Side-chain edits at the interface of a nanobody and a HEPN domain-containing protein

The target was a HEPN domain-containing protein from a Cyclobacteriaceae bacterium, or possibly one domain of it, with the sequence: MDNLALEKLINEANLLLIRAENELEKPQKEMVSFAACQTSKLSIFKFLKAYLAKNKVKITDSDSLMHLYDKCKKYNGSFIDIQIQKMGCVSDTHCDMEEYCMEPKYVAECVNRAKDIRRLLYQS

The starting binder was a 116-residue nanobody (VHH): EVQLVESGGGLVQAGGSLGLSCSASGLIVQIYPMGWYRQAPGKQREFVARIDFDGDTDYADTVKGRFTISRDNAKNTVYLQMNSLKPEDTAVYYCSSNSVVFGSYWGQGTLVTVSS

Folding the sequences together gives this model.
Amino acid sequence: MDNLALEKLINEANLLLIRAENELEKPQKEMVSFAACQTSKLSIFKFLKAYLAKNKVKITDSDSLMHLYDKCKKYNGSFIDIQIQKMGCVSDTHCDMEEYCMEPKYVAECVNRAKDIRRLLYQS
Amino acid sequence: EVQLVESGGGLVQAGGSLGLSCSASGLIVQIYPMGWYRQAPGKQREFVARIDFDGDTDYADTVKGRFTISRDNAKNTVYLQMNSLKPEDTAVYYCSSNSVVFGSYWGQGTLVTVSS
Repeated sequence: MDNLALEKLINEANLLLIRAENELEKPQKEMVSFAACQTSKLSIFKFLKAYLAKNKVKITDSDSLMHLYDKCKKYNGSFIDIQIQKMGCVSDTHCDMEEYCMEPKYVAECVNRAKDIRRLLYQS
Repeated sequence: EVQLVESGGGLVQAGGSLGLSCSASGLIVQIYPMGWYRQAPGKQREFVARIDFDGDTDYADTVKGRFTISRDNAKNTVYLQMNSLKPEDTAVYYCSSNSVVFGSYWGQGTLVTVSS
């Protein structure tokens, strides 16, 4: 991944995170928490991918979110403390994600985990 | 091409106030860390203020309580409001941003002169 493509990926991840945060700030009757949850998941995915690409760790098009996270933990132990595997928003099963993502407080946790990953990206 | 253009510098008496602006093009101020630095003649460039993605701010101890960084995402502009100015605040003020990929971006600077 060249530097321009990497910069674009980081910008996309940040814009998604802003979109998820804006959704969570809405009055509850206007909020689409499931959409914010999906947006947070995509932001997490893009930040993990950007971290690995910046640090020259090999990634493939078939890497899942959890596979990227495992690579990040292997490369930098600080990722262990983020514990995104505990968040239902990163689940591969629709049932788990649907149940988790209906609660705004749980979606806010996923937004916060995306911010934690971003912090590690900007430290590297 | 990223450009940061500062404006609003000038001559002001001690105790006065001045507002600086930084107009950005080629980057989105909402998703880049933004800050202000200053350099007095013969001295090293020093940190003044920064604003992060969440709007959280951080200031040098020498300016806390007197200076305020803010941004207007619709205008793609960052501001530095400087109150209770002192002669020690005389410097060229630089707007800055940072990309984890391309490194730091700097404006051309705007001169602030505080007379006693």

Residues are numbered sequentially along each chain, without an antibody numbering scheme. The target site was helical, combining polar residues such as Glu7 and Asn11, nonpolar surface at Leu15, Ile18 and Tyr122, and the basic pair Lys115 and Arg118. All structures and outcomes were computed, and none was confirmed by experiment. Each mutant was made by editing the best binder so far, termed the reference, and was compared with it.

(1) Ser99Thr and Val101Ile altered CDR3, where Ser99 hydrogen-bonded to target Glu7 and Val101 lay against target Asn3, Leu6 and Glu7. The prediction was a large regression from the reference. No reliable pose emerged, so the cause could not be traced to either edit.

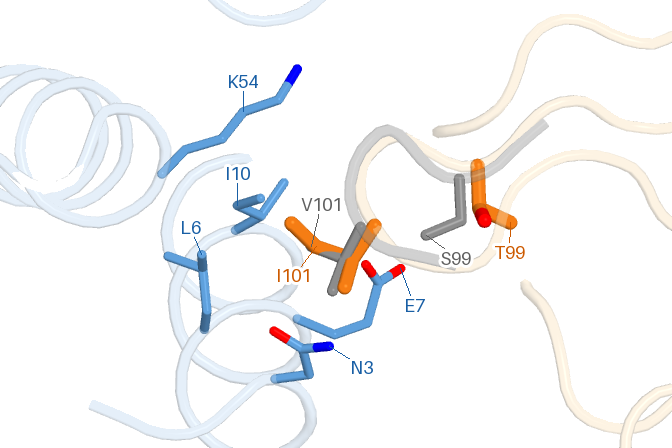
Ser99Thr and Val101Ile near target Asn3, Leu6 and Glu7, with old side chains gray, new ones orange and target residues blue. Here and below, any dashes link polar atoms that lie close in one sampled model; the text goes by what most predictions agree on, which may be fewer bonds.

(2) Tyr32Ser changed a CDR1 residue hydrogen-bonded to target Glu7 and Asn11, and Asp54Phe a CDR2 residue salt-bridged to target Lys115 and Arg118. Relative to the reference, the pair greatly weakened the predicted association. The binder could not be placed with confidence, perhaps because two sets of polar interactions were removed together.

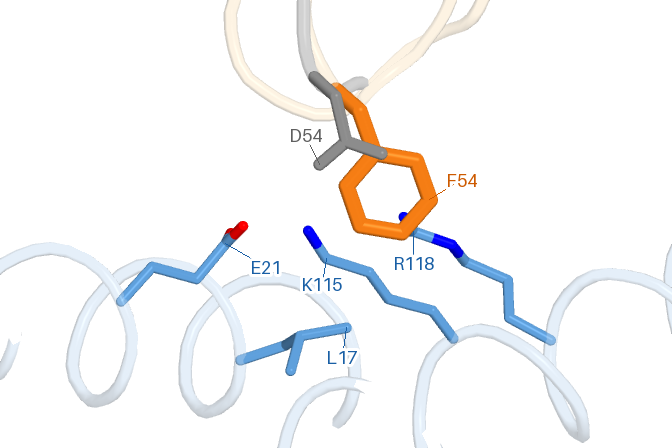
Asp54Phe laid onto the reference pose, near target Glu21, Lys115 and Arg118.

(3) Asp56Asn neutralised a CDR2 residue with no persistent target contact. The edit was predicted to enhance affinity and was carried forward. Asn56 also lacked a steady partner, and although binder Phe102 gained contact with target Leu4, the contacts offered no direct explanation.

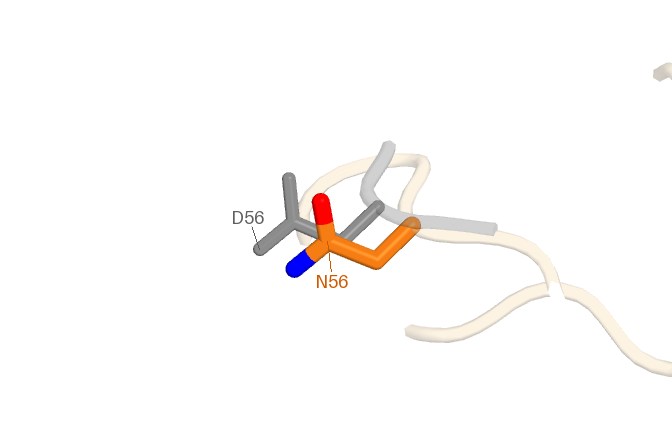
Asp56Asn, with no target residue close enough to be drawn.

(4) Asp54Trp was combined with Val101Thr. Asp54 now paired with target Lys115, close to the like-charged Glu21, while Val101 touched target Asn3, Leu6 and Glu7. The computed result fell far below the reference. The pose was uncertain, and lost charge, added bulk or the more polar threonine could each have contributed.

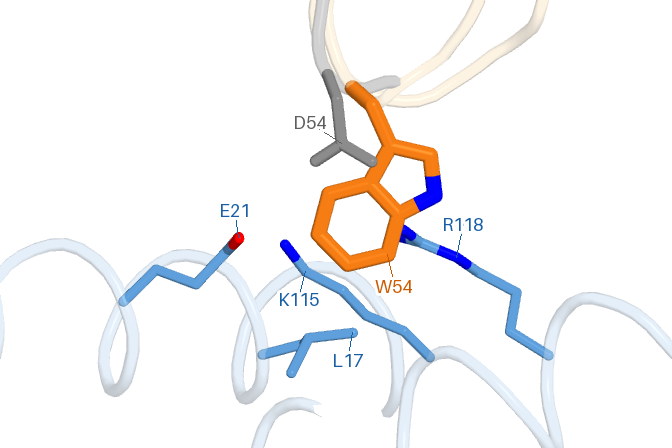
Asp54Trp superimposed on the reference pose, beside target Glu21, Lys115 and Arg118.

(5) Phe53Asn and Phe102Asn replaced a CDR2 ring resting on target Arg118 and Tyr122 and a CDR3 ring on target Asn3, Leu4 and Glu7. The modelled association became much weaker. No dependable arrangement was found, plausibly because small amides could not replace the nonpolar packing.

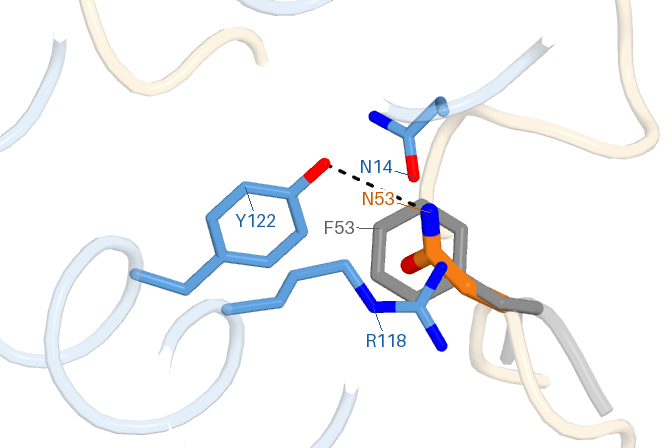
Phe53Asn with target Asn14, Arg118 and Tyr122.

(6) Asp58Glu in CDR2 and Ser104Thr in CDR3 were conservative edits to residues without stable target contacts. Together they increased predicted affinity, and the mutant became the reference. Neither new residue engaged the target consistently, leaving the gain unexplained.

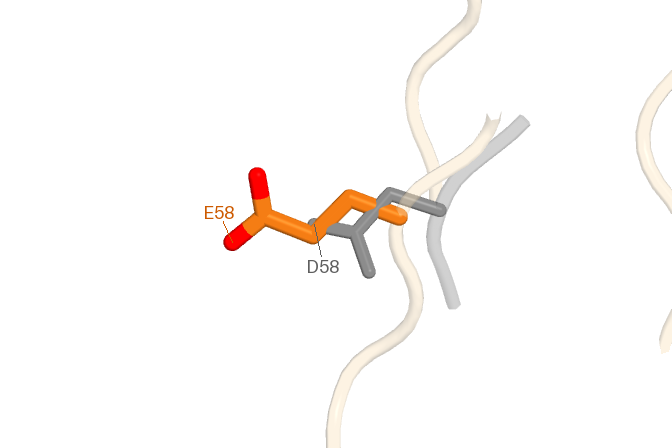
Asp58Glu, with no target residue near enough to appear.

(7) Asp54Asn removed the charge from the residue that paired with target Lys115 near Glu21. This was a predicted regression from the reference. Asn54 only grazed target Glu21, Lys115 and Arg118. Because the amide nearly preserves the shape of aspartate, the result suggested that attraction to the basic residues outweighed repulsion from Glu21.

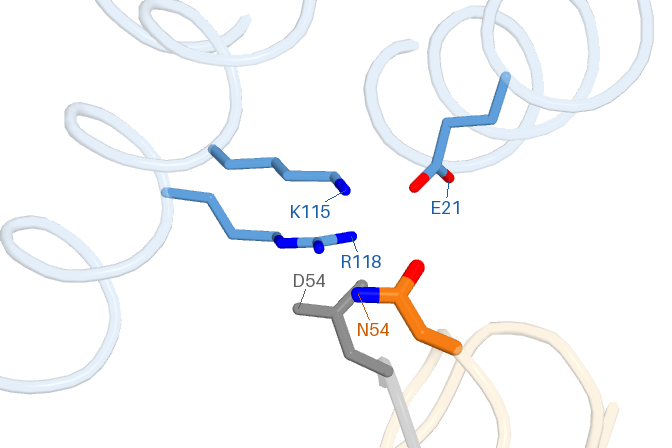
Asp54Asn among target Glu21, Lys115 and Arg118.

(8) Phe53Asp and Val100Lys introduced charges where Phe53 met target Arg118 and Tyr122, and where Val100, in CDR3, met target Lys54 and Tyr122. The edits sharply weakened the computed association. No trustworthy pose resulted, possibly because charged groups are costly to bury in place of nonpolar ones.

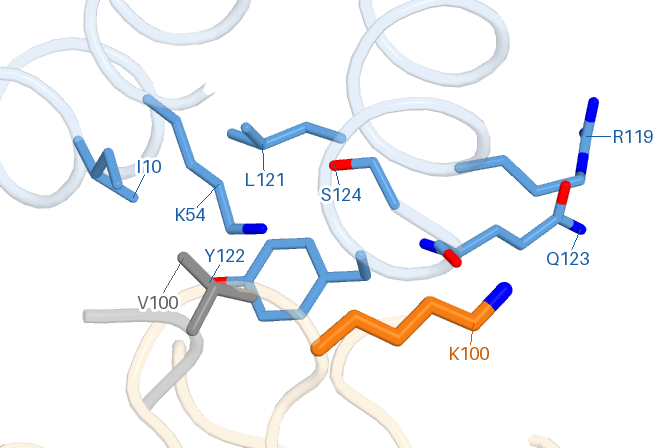
Val100Lys laid onto the reference pose, near target Ile10, Lys54, Leu121 and Tyr122.

(9) Pro33Gly replaced a CDR1 proline touching target Tyr122, while Phe102Trp enlarged the ring beside target Asn3, Leu4 and Glu7. The mutant was predicted to reduce affinity greatly. Its placement was unresolved, although a looser loop or an oversized ring might have been responsible.

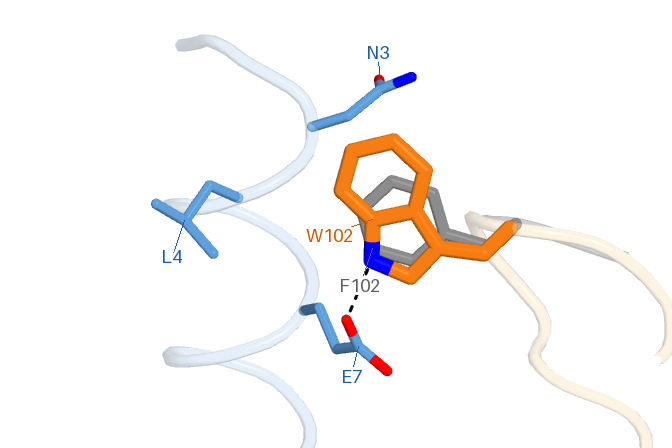
Phe102Trp beside target Asn3, Leu4 and Glu7.

(10) Ile31Thr and Pro33Gly both lay in CDR1, where Ile31 contacted target Asn11, Asn14, Leu15 and Ile18, and Pro33 contacted target Tyr122. The prediction showed a steep decline from the reference. With no credible pose, reduced nonpolar packing and greater loop flexibility remained only candidate causes.

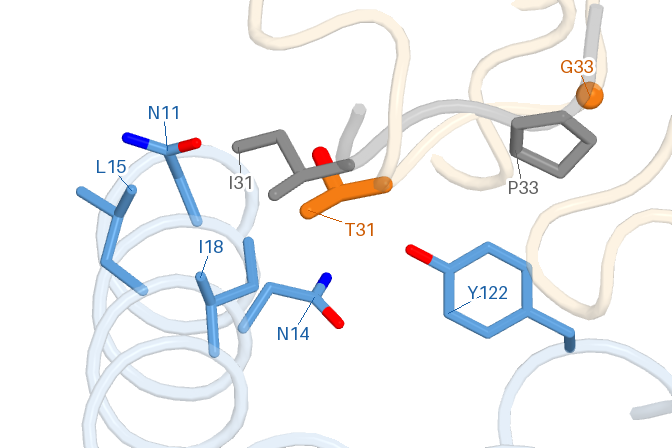
Ile31Thr and Pro33Gly with target Asn11, Asn14, Leu15, Ile18 and Tyr122.

(11) Val100Leu and Phe102Leu changed the valine against target Lys54 and Tyr122 and the ring against target Asn3, Leu4 and Glu7. Relative to the reference, the predicted association was far weaker. Leu100 touched target Leu121 and Tyr122, and Leu102 kept only target Asn3 and Glu7. Binder Pro33 also lost target Tyr122, and binder Val101 lost target Asn3, suggesting that shape mattered as well as hydrophobicity.

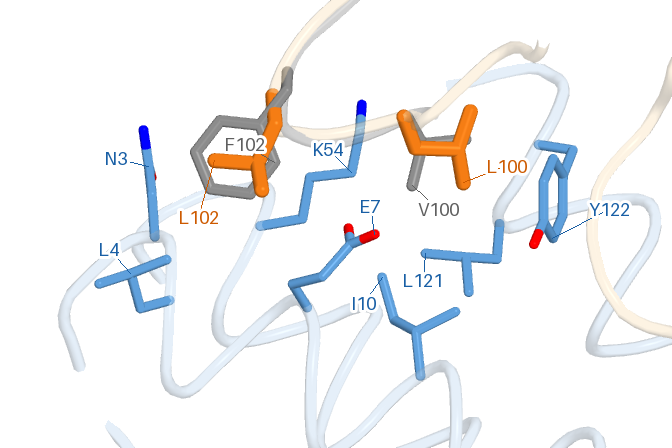
Val100Leu and Phe102Leu with target Asn3, Leu4, Glu7, Lys54, Leu121 and Tyr122.

(12) Ser99Asn and Val101Leu enlarged the serine bonded to target Glu7 and the valine beside target Asn3, Leu6 and Glu7. The combination was computed to be strongly affinity-reducing. The complex had no well-defined geometry, perhaps because this stretch of CDR3 had little room for larger side chains.

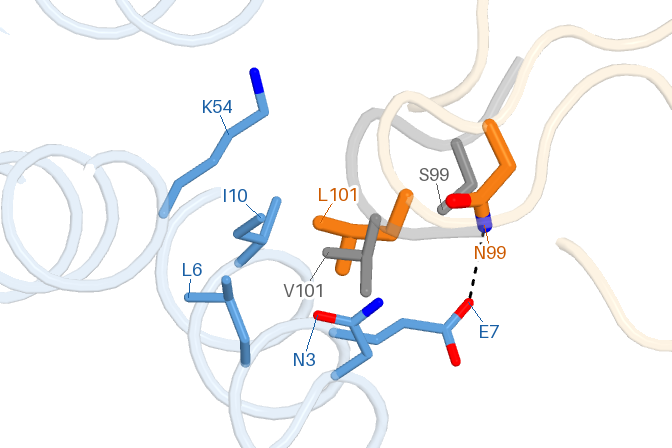
Ser99Asn and Val101Leu near target Asn3, Leu6 and Glu7.

(13) Phe53Asp, now alone, replaced the ring on target Arg118 and Tyr122. A large regression was predicted. The binder again lacked a reliable pose, implying that this position needed nonpolar packing more than a potential charge partner for the arginine.

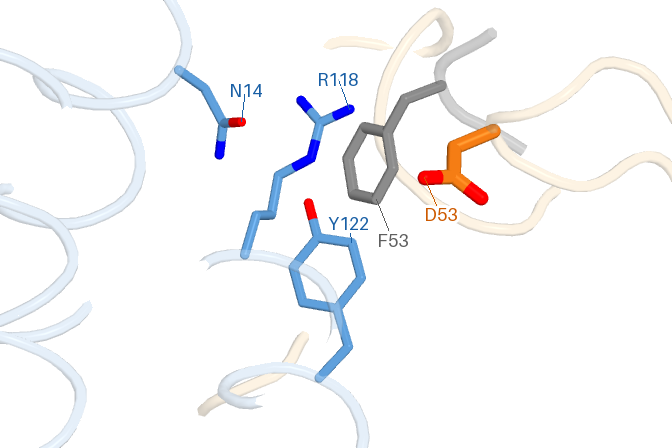
Phe53Asp with target Asn14, Arg118 and Tyr122.

(14) Phe53Leu changed the same ring on target Arg118 and Tyr122, and Asn98Tyr changed a CDR3 residue that scarcely reached that tyrosine. The pair greatly strengthened the predicted association, and both edits entered the reference. Leu53 retained the ring's partners, Tyr98 settled against target Tyr122, and binder Val100 gained target Ile10 and Leu121. Fuller packing around Tyr122 probably helped, although neither edit was tested alone.

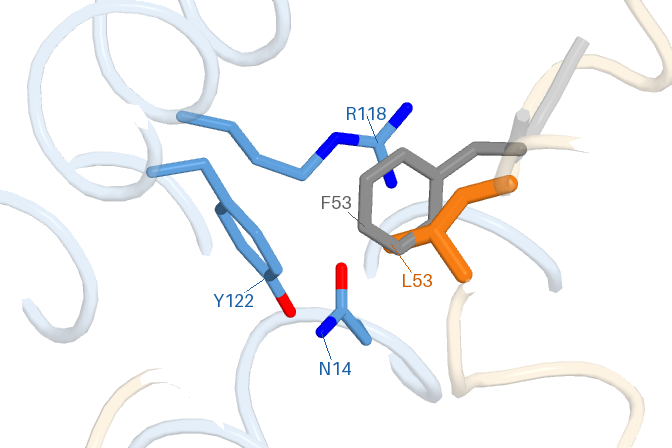
Phe53Leu with target Asn14, Arg118 and Tyr122.

(15) Ile31Tyr placed an aromatic ring where isoleucine touched target Asn11, Asn14 and Leu15. Predicted affinity dropped sharply. Tyr31 kept those partners and added target Ile18 and a backbone hydrogen bond to target Tyr122, but binder Val100 lost target Ile10. The larger residue may have shifted the binder at a cost that its new contacts did not repay.

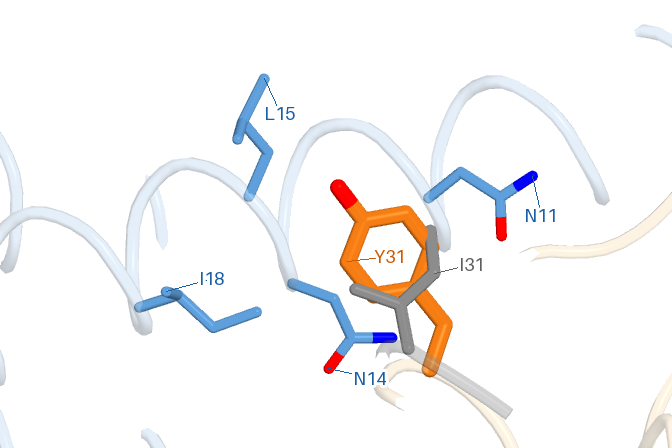
Ile31Tyr against target Asn11, Asn14, Leu15 and Ile18.

(16) Gln30Leu replaced a CDR1 glutamine lying on target Ile18. The computed outcome was a major regression from the reference. Leu30 made a backbone hydrogen bond to target Asn11, while binder Tyr32 lost its bond to that residue and binder Val100 lost target Ile10 and Leu121. The disturbance thus appeared to spread from CDR1 to CDR3.

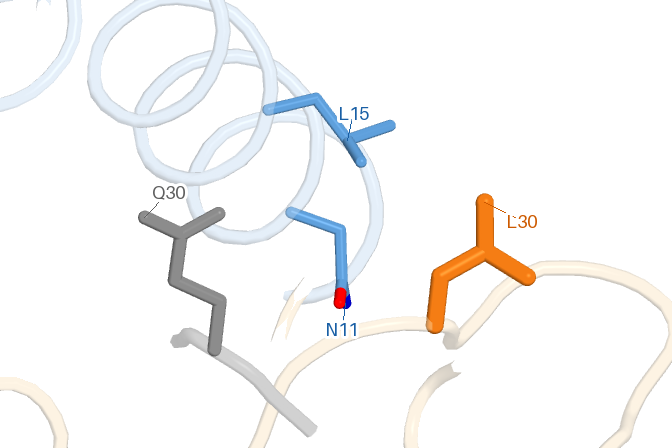
Gln30Leu near target Asn11 and Leu15, with the reference binder laid onto the mutant pose.

(17) Val101Leu, on its own, lengthened the side chain against target Asn3, Leu6 and Glu7. It greatly weakened the modelled association. Leu101 exchanged target Asn3 for Ile10 and Lys54, binder Val100 lost target Ile10, and binder Leu53 and Tyr98 both left target Tyr122. The leucine probably intruded on the space used by Val100 and unsettled the surrounding packing.

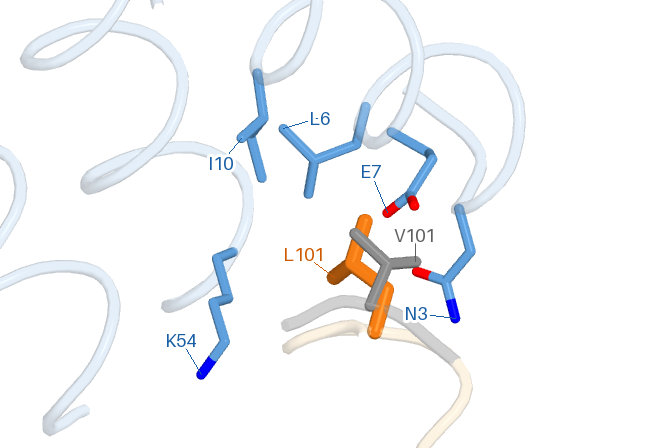
Val101Leu among target Asn3, Leu6, Glu7, Ile10 and Lys54.

(18) Asp54Ile put a nonpolar residue in place of the aspartate salt-bridged to target Lys115 and Arg118. The edit was predicted to reduce affinity severely. Ile54 made only marginal contact with either residue, consistent with a need for negative charge here.

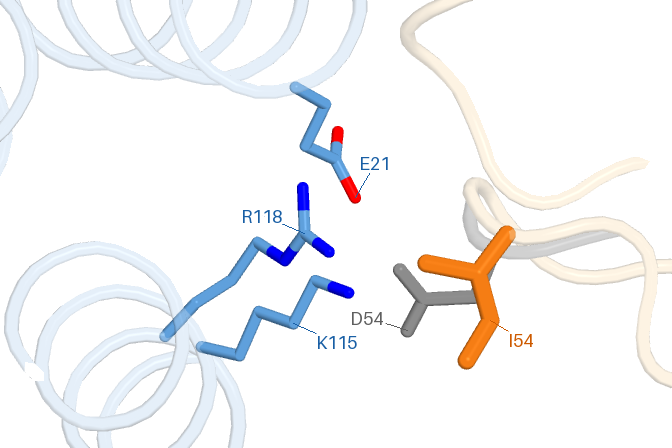
Asp54Ile near target Glu21, Lys115 and Arg118.

The best design overall was mutant 14, which carried Phe53Leu, Asp56Asn, Asp58Glu, Asn98Tyr and Ser104Thr. It had a confidently modelled interface and was predicted to bind far better than the starting nanobody. Its sequence was: EVQLVESGGGLVQAGGSLGLSCSASGLIVQIYPMGWYRQAPGKQREFVARIDLDGNTEYADTVKGRFTISRDNAKNTVYLQMNSLKPEDTAVYYCSSYSVVFGTYWGQGTLVTVSS

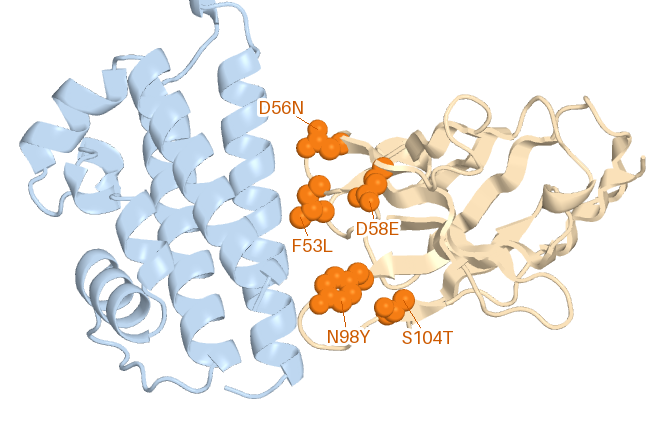
The final complex, with the target pale blue, the binder pale orange and side chains that differ from the start as orange spheres.

The predictions favored a binder that surrounded target Tyr122 with nonpolar and aromatic side chains, supplied by Pro33, Leu53, Tyr98 and Val100. They also favored an aspartate at binder position 54, facing target Lys115 and Arg118, since every mutant that replaced it fared worse. On the target's N-terminal helical stretch, the preferred binder kept hydrogen bonds from Tyr32 and Ser99 to target Glu7 and from Tyr32 to target Asn11, with packing from Gln30, Ile31, Val101 and Phe102. Binder positions 32, 33, 98, 99, 100 and 102 were edited only in pairs, so their individual requirements were less certain. Outside the direct contacts, Asn56 and the Glu58 and Thr104 pair helped for no evident reason.

The predictions argued against aspartate at binder position 53, loss of charge at 54, leucine at 30, and bulkier residues at 31 or 101. New contacts did not by themselves raise predicted affinity, and the favored design added packing around target Tyr122 while preserving the existing hydrogen bonds and salt bridges.